# Designing an antibody Fv against a Bacillales glutaredoxin family protein

The target, a glutaredoxin family protein from Bacillales: MKLYTQNVCPKCMLAKMWIQQSGKEVEYINLDEHEELREVLRSKGLSSLPVLEVDGEFITDQNEIQQVFLG

The starting Fv, numbered sequentially along each chain: VH: EVQLVESGGGLVQPGGSLRLSCAASGFTVSDVIIHWVRQAPGKGLEWVGALYVTGRIDYNSNLKSRFTISRDTSKNTVYLQMNSLRAEDTAVYYCARPNGDTLGYNLGYWGQGTLVTVSS VL: DIQMTQSPSSLSASVGDRVTITCRASESIRFELSWYQQKPGKAPKLLIYNADTLQSGVPSRFSGSGSGTDFTLTISSLQPEDFATYYCKQDVKSPFTFGQGTKVEIK

Modelled complex:
């Protein structure tokens, strides 16, 4: 799983907390350091952060992200 | 609380120089893209340039030879250095930044602006 | 550079009127459009981003729609505090560009 974030992102901080509580393995990708990936995500019609990628699927709904980690 | 405060505006003669400051609080200026936007009296908004987190700077092509954007992270401040000023540079200058939970480059937070007047 | 064209340049309206402002981009900007309100002597204020997402604290009478090149800002029932100039901005790529503005005046 990958979590796409940026430096200034309160919702990203919440998602990181849920990941820590879950103990699940997640790769963090900071888009402030990867503008090319920011463009890829925007071109897919994604507009908010964080973005969770699970098996090639992109999840942006905050409740859905929480369910992945905390059930 | 996120806040941006511009300063350094004033009266300057044509050909002169002026440095504007954008002081930030509630966030670190090196953590987010900072934009400069200007507005001549009675006119619309014009994007001046932006300083990216990586240090990349993009300018409005008409201004890049005379204007420079920089930052000082120890003072949590972004600067707009304006050289070879002309009467058409007379404007209110704003700094702005995007919302934090978005992928886009919207301007969710603005300072109140600082007036630059270029006149003899 | 992506050019943004607003229509109309100005309009006169009464309190309670439905107001519609359009913005056209010279090429597709997907959903990457924001709307700003500006009152005399004040900084611009973000109303809508990503074409249709309302900024926190903005009244629900404001709405946005559109994608690609054609976008609309709607005020469902104009209030006295809504007399202002409105700008669209493309948020796709540098150089970022604004529309020329639409002044909404009291009739």

All structures and binding outcomes described here were computed, and none was measured.

## Heavy L103V

Heavy Leu103, in CDR-H3, lay against target Leu41, Arg42, Leu46, Ser47 and Leu49, and its backbone hydrogen-bonded to Arg38 and Ser47. Shortening it to valine was expected to make little difference to binding, so the starting Fv remained the best design so far. Valine kept both backbone bonds and traded target Leu41 and Leu46 for side-chain contact with Arg38 and Ser48, apparently an even exchange.

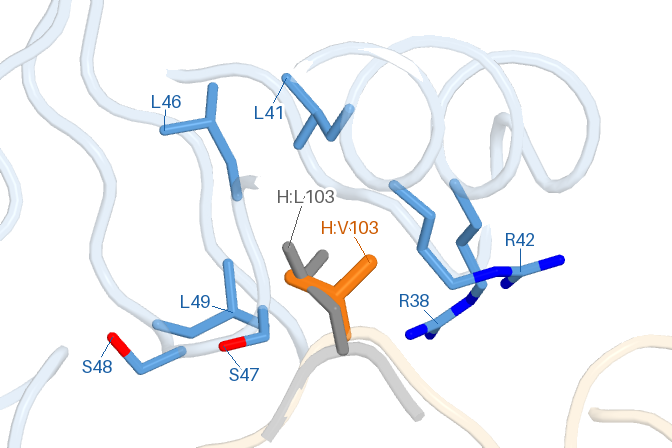
Heavy L103V beside target Arg38, Leu41, Arg42 and Leu46 to Leu49, with the old side chain gray, the new one orange and target residues blue. Dashes in these pictures mark polar contacts in a single prediction; the description keeps to bonds found in a majority of the models.

## Heavy T102D + light D91N

Heavy Thr102 and light Asp91 used their backbones to hydrogen-bond to target Gln6 and Arg42, respectively. Changing both was expected to hurt binding, and the pair was dropped. Those bonds survived, although light Arg30 left target Ser43. Moving a negative charge from the light chain into CDR-H3 may have been unfavorable, but neither mutation was tested alone.

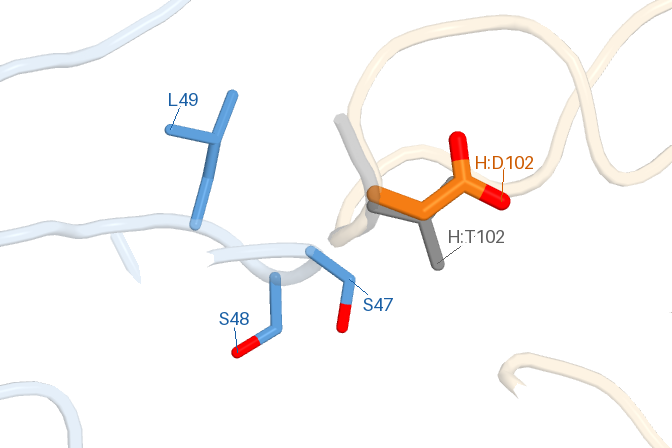
Heavy T102D with target Ser47, Ser48 and Leu49.

## Heavy G100Y

Heavy Gly100 only grazed target Gln6 and Val8. Tyrosine here was expected to leave binding about the same and was not kept. Its ring rested against target Val8 and Pro10, so there was room for bulk, but the added contact brought no evident benefit.

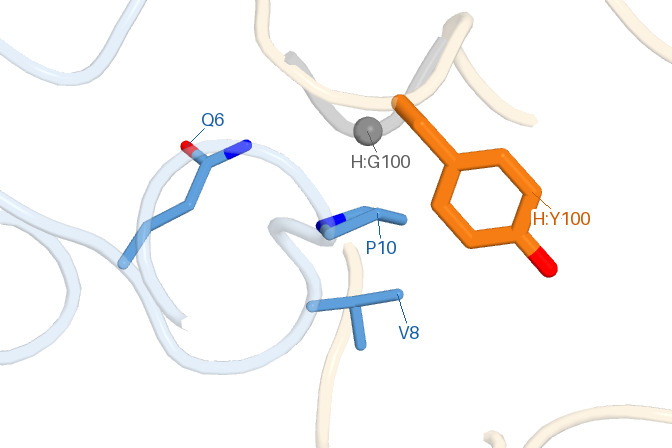
Heavy G100Y with target Gln6, Val8 and Pro10.

## Heavy Y52G + D101V + T102V + L103Q

Heavy Tyr52 brushed target Glu35, while heavy Asp101 touched Cys9 and Lys11 and hydrogen-bonded to the backbones of Lys11 and Leu49. Replacing them along with heavy Thr102 and Leu103 was expected to hurt badly. The rejected variant could not be placed reliably on the target. Plausibly, it removed a useful carboxylate while putting a polar amide among the target's leucines.

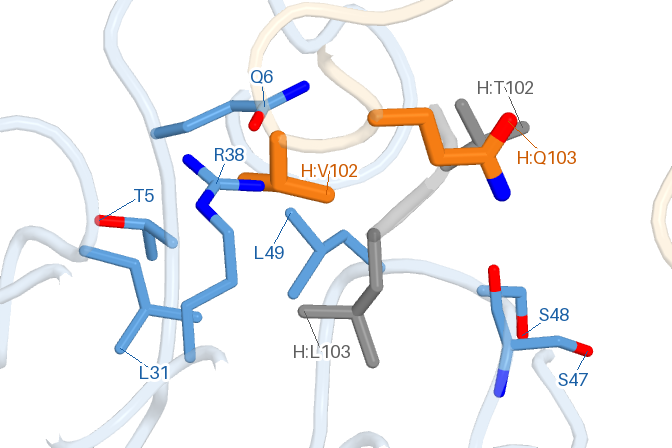
Heavy L103Q and T102V, laid onto the earlier design's pose, with target Gln6, Leu31, Arg38 and Ser47 to Leu49.

## Heavy D31N + T54I + Y105V + light D91T

Heavy Asp31 and Tyr105 hydrogen-bonded to target Asn7 and Glu35, respectively, and heavy Thr54 skimmed Asp32. Mutating these and light Asp91 was expected to hurt, and the variant was set aside. Heavy Asn31 kept the bond to Asn7, but Val105 had no hydroxyl for Glu35. Heavy Leu103 also lost its backbone bonds to target Arg38 and Ser47, suggesting a less well seated loop.

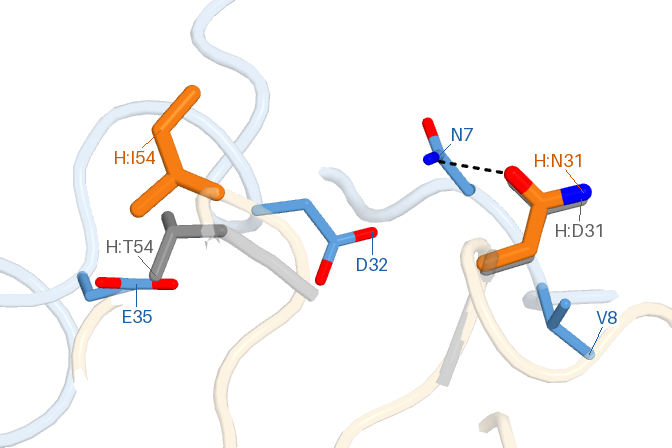
Heavy D31N and T54I with target Asn7, Val8, Asp32 and Glu35.

## Heavy D31T + G100A + L103F + G104D

Heavy Gly104, slightly touching target Ser47, changed together with the Asn7 partner Asp31, the lightly engaged Gly100 and the closely packed Leu103. The combination was expected to hurt severely and was discarded. No dependable binding arrangement emerged. An aromatic ring next to a new charge may have crowded the loop, though no single mutation could be blamed.

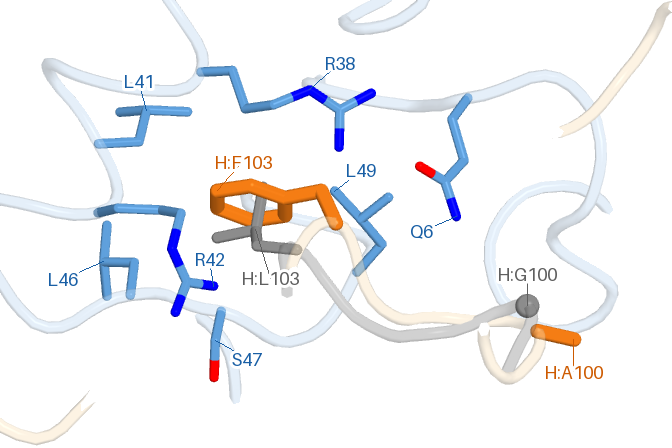
Heavy L103F and G100A with target Gln6, Arg38, Leu41, Arg42, Leu46, Ser47 and Leu49.

## Heavy D31T + T102V

These mutations replaced heavy Asp31 and Thr102, the hydrogen-bond partners of target Asn7 and Gln6. They were expected to hurt and were not retained. Heavy Thr31 bonded to Asn7 through its backbone, while Val102 kept the backbone bond to Gln6. Losing the carboxylate or the hydroxyl at position 102 could have mattered, since valine has threonine's shape without its polarity.

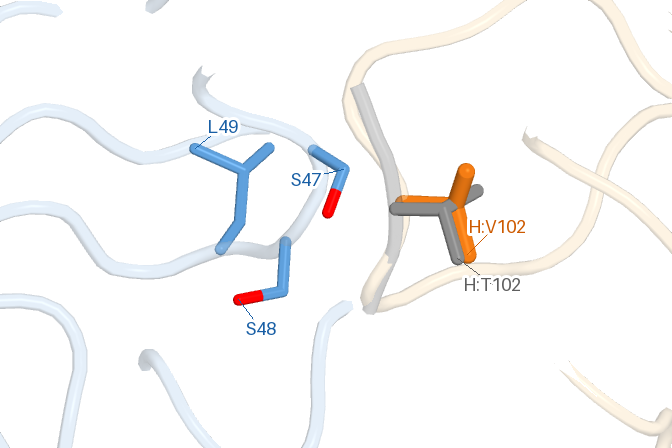
Heavy T102V with target Ser47, Ser48 and Leu49.

## Heavy D101P + G104N + light R30L + D91G

Light Arg30 touched target Ser43 and sat near the like-charged Arg42. It was replaced along with heavy Asp101, heavy Gly104 and light Asp91, which met the target around Lys11, Ser47 and Arg42, respectively. This variant was expected to hurt greatly and was abandoned. Its position on the target was uncertain. Proline lacks a backbone NH and restricts loop shape, so it may have disrupted the hydrogen bonding at heavy position 101.

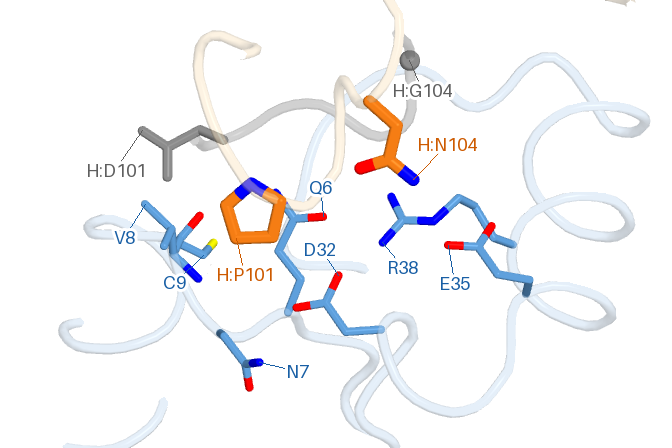
Heavy D101P and G104N, superimposed on the earlier design's pose, with target Gln6 to Cys9, Asp32, Glu35 and Arg38.

## Heavy N99V + L103I + light E32K + N50R

Light Glu32 formed a salt bridge with target Arg42, whereas heavy Asn99 and light Asn50 had only glancing contact with Gln6 and Ser47. Changing these and heavy Leu103 was expected to hurt sharply, so the starting Fv stood. No trustworthy complex was predicted. A likely cause was repulsion, since Arg42's acidic partner had become a lysine and the light chain had gained another arginine.

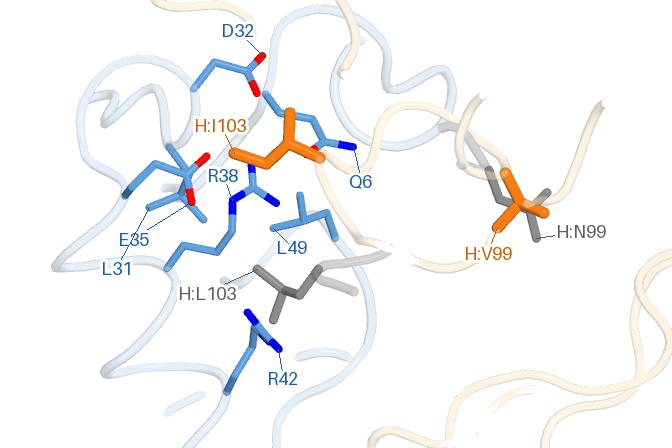
Heavy L103I and N99V, laid onto the earlier design's pose, with target Gln6, Leu31, Asp32, Glu35, Arg38, Arg42 and Leu49.

## Heavy D31F + V53N + T102S + light R30S

Heavy Val53 rested against target Asp32. It changed together with heavy Asp31, heavy Thr102 and light Arg30, the partners of target Asn7, Gln6 and Ser43. The set was expected to hurt considerably and was rejected. Without a reliable model of the complex, the cause remained unclear.

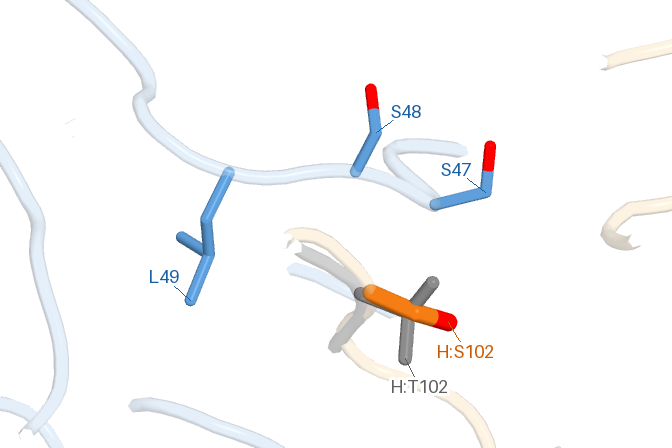
Heavy T102S with target Ser47, Ser48 and Leu49.

## Heavy T54Y + R97T

Heavy Thr54 and Arg97 made only marginal contact with target Asp32 and Val8, respectively. Their replacement was expected to hurt and was not adopted. Heavy Tyr54 lay against Asp32 and hydrogen-bonded to target Glu33, but Thr97 made no lasting contact, and heavy Leu103 lost its bond to Arg38. Arg97, at the base of CDR-H3, may have supported the loop's shape.

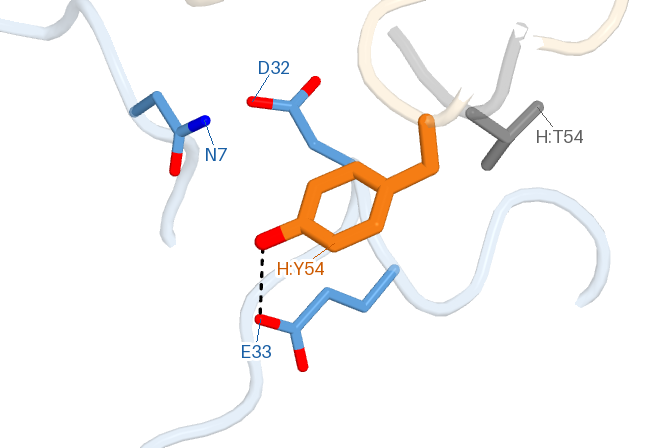
Heavy T54Y with target Asn7, Asp32 and Glu33.

## Heavy T54K + L103I

Heavy Thr54, at the fringe of target Asp32, became lysine, and heavy Leu103, among the target's leucines, became its isomer. The pair was expected to help and became the best design so far. Lys54 reached target Glu33, where a positive charge suited the acidic surroundings. Ile103 kept leucine's contacts and added side-chain contact with target Leu31, Arg38 and Ser48. Either mutation could have supplied the gain.

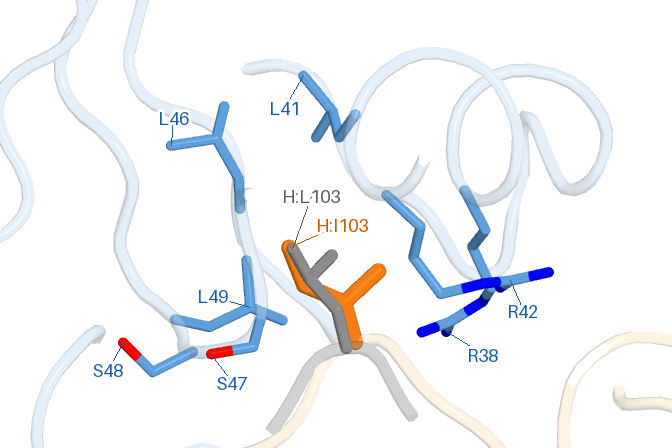
Heavy L103I with target Arg38, Leu41, Arg42 and Leu46 to Leu49.

## Heavy I103L + Y105G

In the new design, heavy Ile103 sat among the target's leucines, while heavy Tyr105 lay against Arg38 and Arg42 and hydrogen-bonded to Glu35. Restoring leucine and removing the ring was expected to hurt badly, and the variant was dropped. Gly105 scarcely reached Arg42, and the salt bridges from light Glu32 and Arg30 to target Arg42 and Glu39 disappeared. Since leucine had been tolerated before, the missing tyrosine was the likelier cause, perhaps because it had held Arg42 in place.

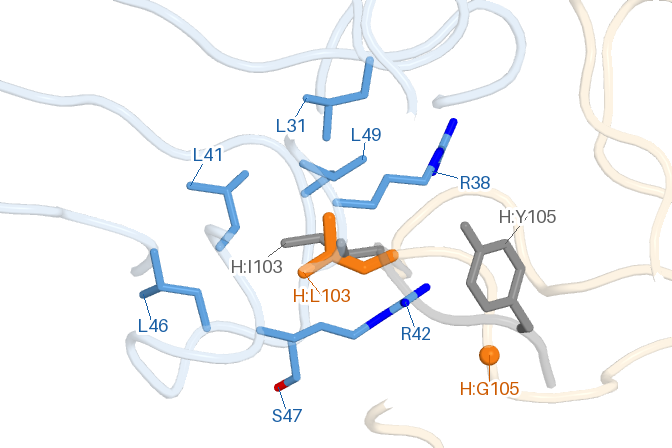
Heavy I103L and Y105G with target Leu31, Arg38, Leu41, Arg42, Leu46, Ser47 and Leu49.

## Heavy G100S

By this stage, the backbone of heavy Gly100 hydrogen-bonded to target Gln6. Serine was expected to help and was carried forward. It only brushed target Gln6, Val8 and Pro10, so contacts did not explain the gain. A small side chain may have steadied the loop, although the much larger tyrosine had offered no advantage in the starting design.

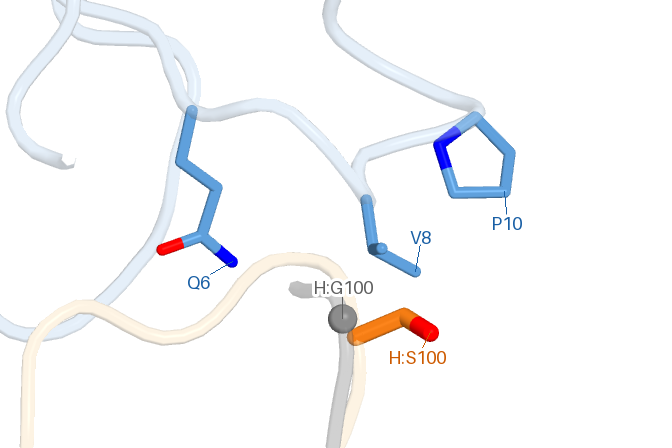
Heavy G100S with target Gln6, Val8 and Pro10.

## Heavy S100A + I103L + N106Q + light V92L

Heavy Ser100 touched the target lightly, Ile103 extensively and Asn106 not consistently, while light Val92 bonded to target Arg42 through its backbone. Changing all four was expected to help, making this the best design so far. Heavy Asp101 gained a backbone bond to target Val8, and heavy Thr102 gained bonds to Arg38 and Ser47, although heavy Tyr105 lost its bond to Glu35. The loop may have settled more favorably, but no mutation could be credited individually.

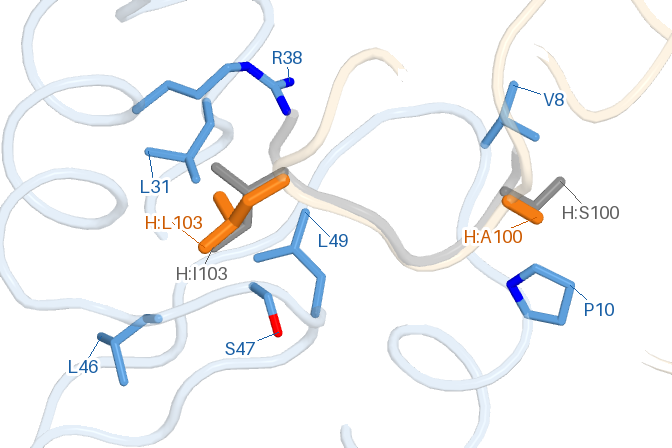
Heavy I103L and S100A with target Val8, Pro10, Leu31, Arg38, Leu46, Ser47 and Leu49.

## Heavy Y52E + T102R

Heavy Tyr52 grazed target Glu35, and heavy Thr102 now hydrogen-bonded to Gln6, Arg38 and the backbone of Ser47. Introducing charges at both positions was expected to hurt severely, and neither was kept. Arg102 lost the bonds to Arg38 and Ser47 and approached target Lys11, while Glu52 lay near Glu35. Like charges and lost hydrogen bonds probably both contributed.

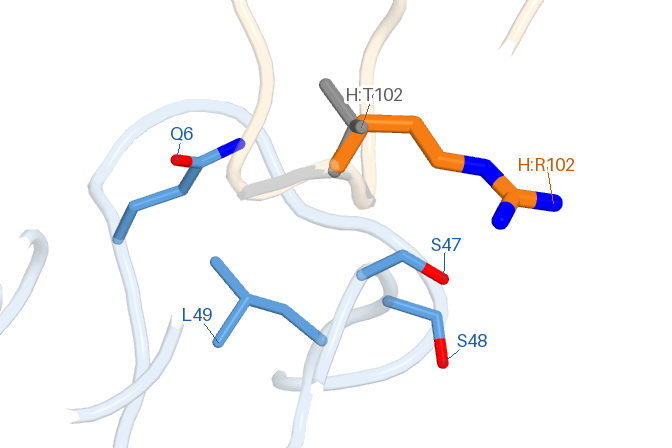
Heavy T102R with target Gln6, Ser47, Ser48 and Leu49.

## Light R30W

Light Arg30 still sat close to the positive charge of target Arg42. Tryptophan in its place was expected to hurt greatly and was rejected. The ring touched target Ser43, but neighboring light Phe31 lost contact with Ser47. The bulk may have displaced CDR-L1, though these small contact changes did not explain so large a penalty.

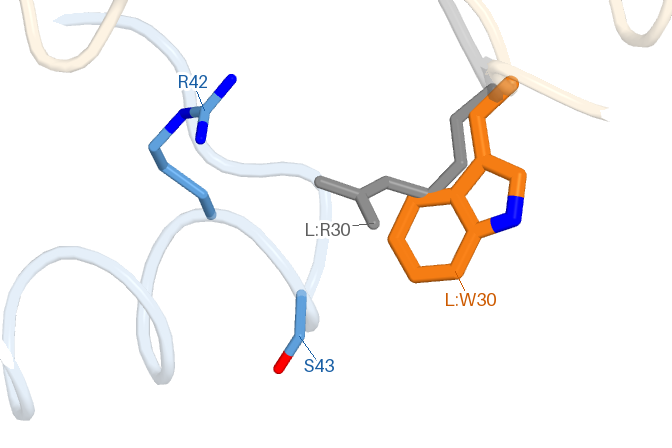
Light R30W with target Arg42 and Ser43.

## Heavy K54G + A100G

Heavy Lys54 formed a salt bridge with target Glu33, and heavy Ala100 skimmed Gln6, Val8 and Pro10. Reducing both to glycine was expected to hurt, so both side chains stayed. The salt bridge vanished, as did the backbone bond between heavy Asp101 and target Val8, consistent with lost charge pairing and a looser loop.

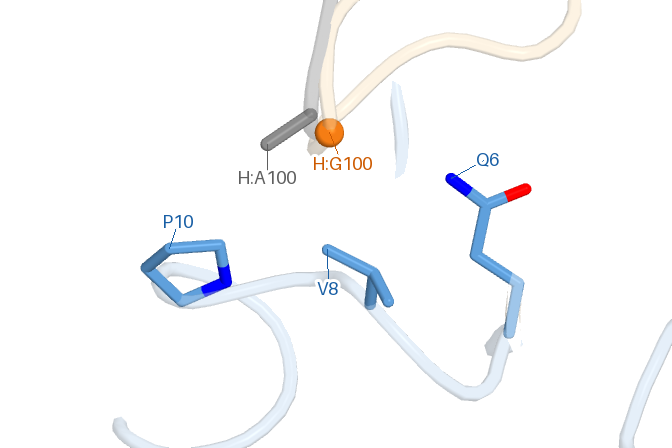
Heavy A100G with target Gln6, Val8 and Pro10.

## The resulting design

The overall best design carried heavy T54K + G100A + N106Q + light V92L. It was expected to bind far better than the starting Fv, and its interface was predicted with confidence.

Its sequence: VH: EVQLVESGGGLVQPGGSLRLSCAASGFTVSDVIIHWVRQAPGKGLEWVGALYVKGRIDYNSNLKSRFTISRDTSKNTVYLQMNSLRAEDTAVYYCARPNADTLGYQLGYWGQGTLVTVSS VL: DIQMTQSPSSLSASVGDRVTITCRASESIRFELSWYQQKPGKAPKLLIYNADTLQSGVPSRFSGSGSGTDFTLTISSLQPEDFATYYCKQDLKSPFTFGQGTKVEIK

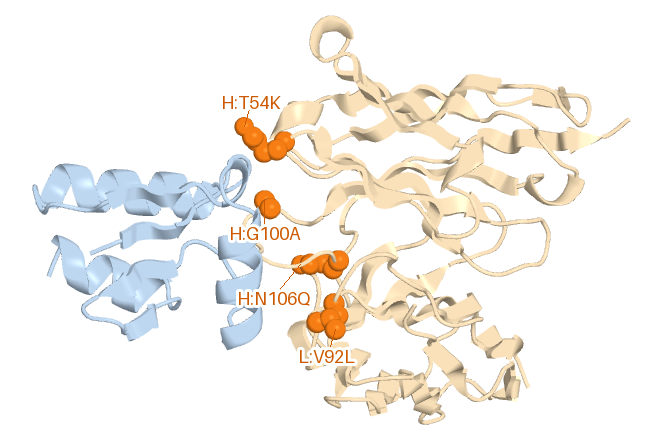
The final complex, with the target pale blue, the binder pale orange and side chains that differ from the start shown as orange spheres.

## What this target wants from a binder

The predictions favored an interface centered on CDR-H3. Heavy Asp101 and Thr102 supplied hydrogen bonds to the target segments from Gln6 to Lys11 and from Ser47 to Leu49, and every variant replacing either fared worse, though always with other mutations present. Heavy position 103 suited a branched aliphatic side chain against the target's leucines, and position 100 suited serine or alanine.

Around target Arg42, the models favored the ring of heavy Tyr105, the negative charge of light Glu32 and backbone bonds from light positions 91 and 92. At the edges, they favored heavy Lys54 opposite target Glu33 and heavy Asp31 beside target Asn7.

The predictions argued against stripping the side chain from heavy position 105, putting a charge at heavy position 102, reversing the charge of light Glu32 or placing tryptophan at light position 30. Only the last was tested alone. Extra contact was not enough by itself, and the favored designs added to the interface while preserving the loop's hold on the target.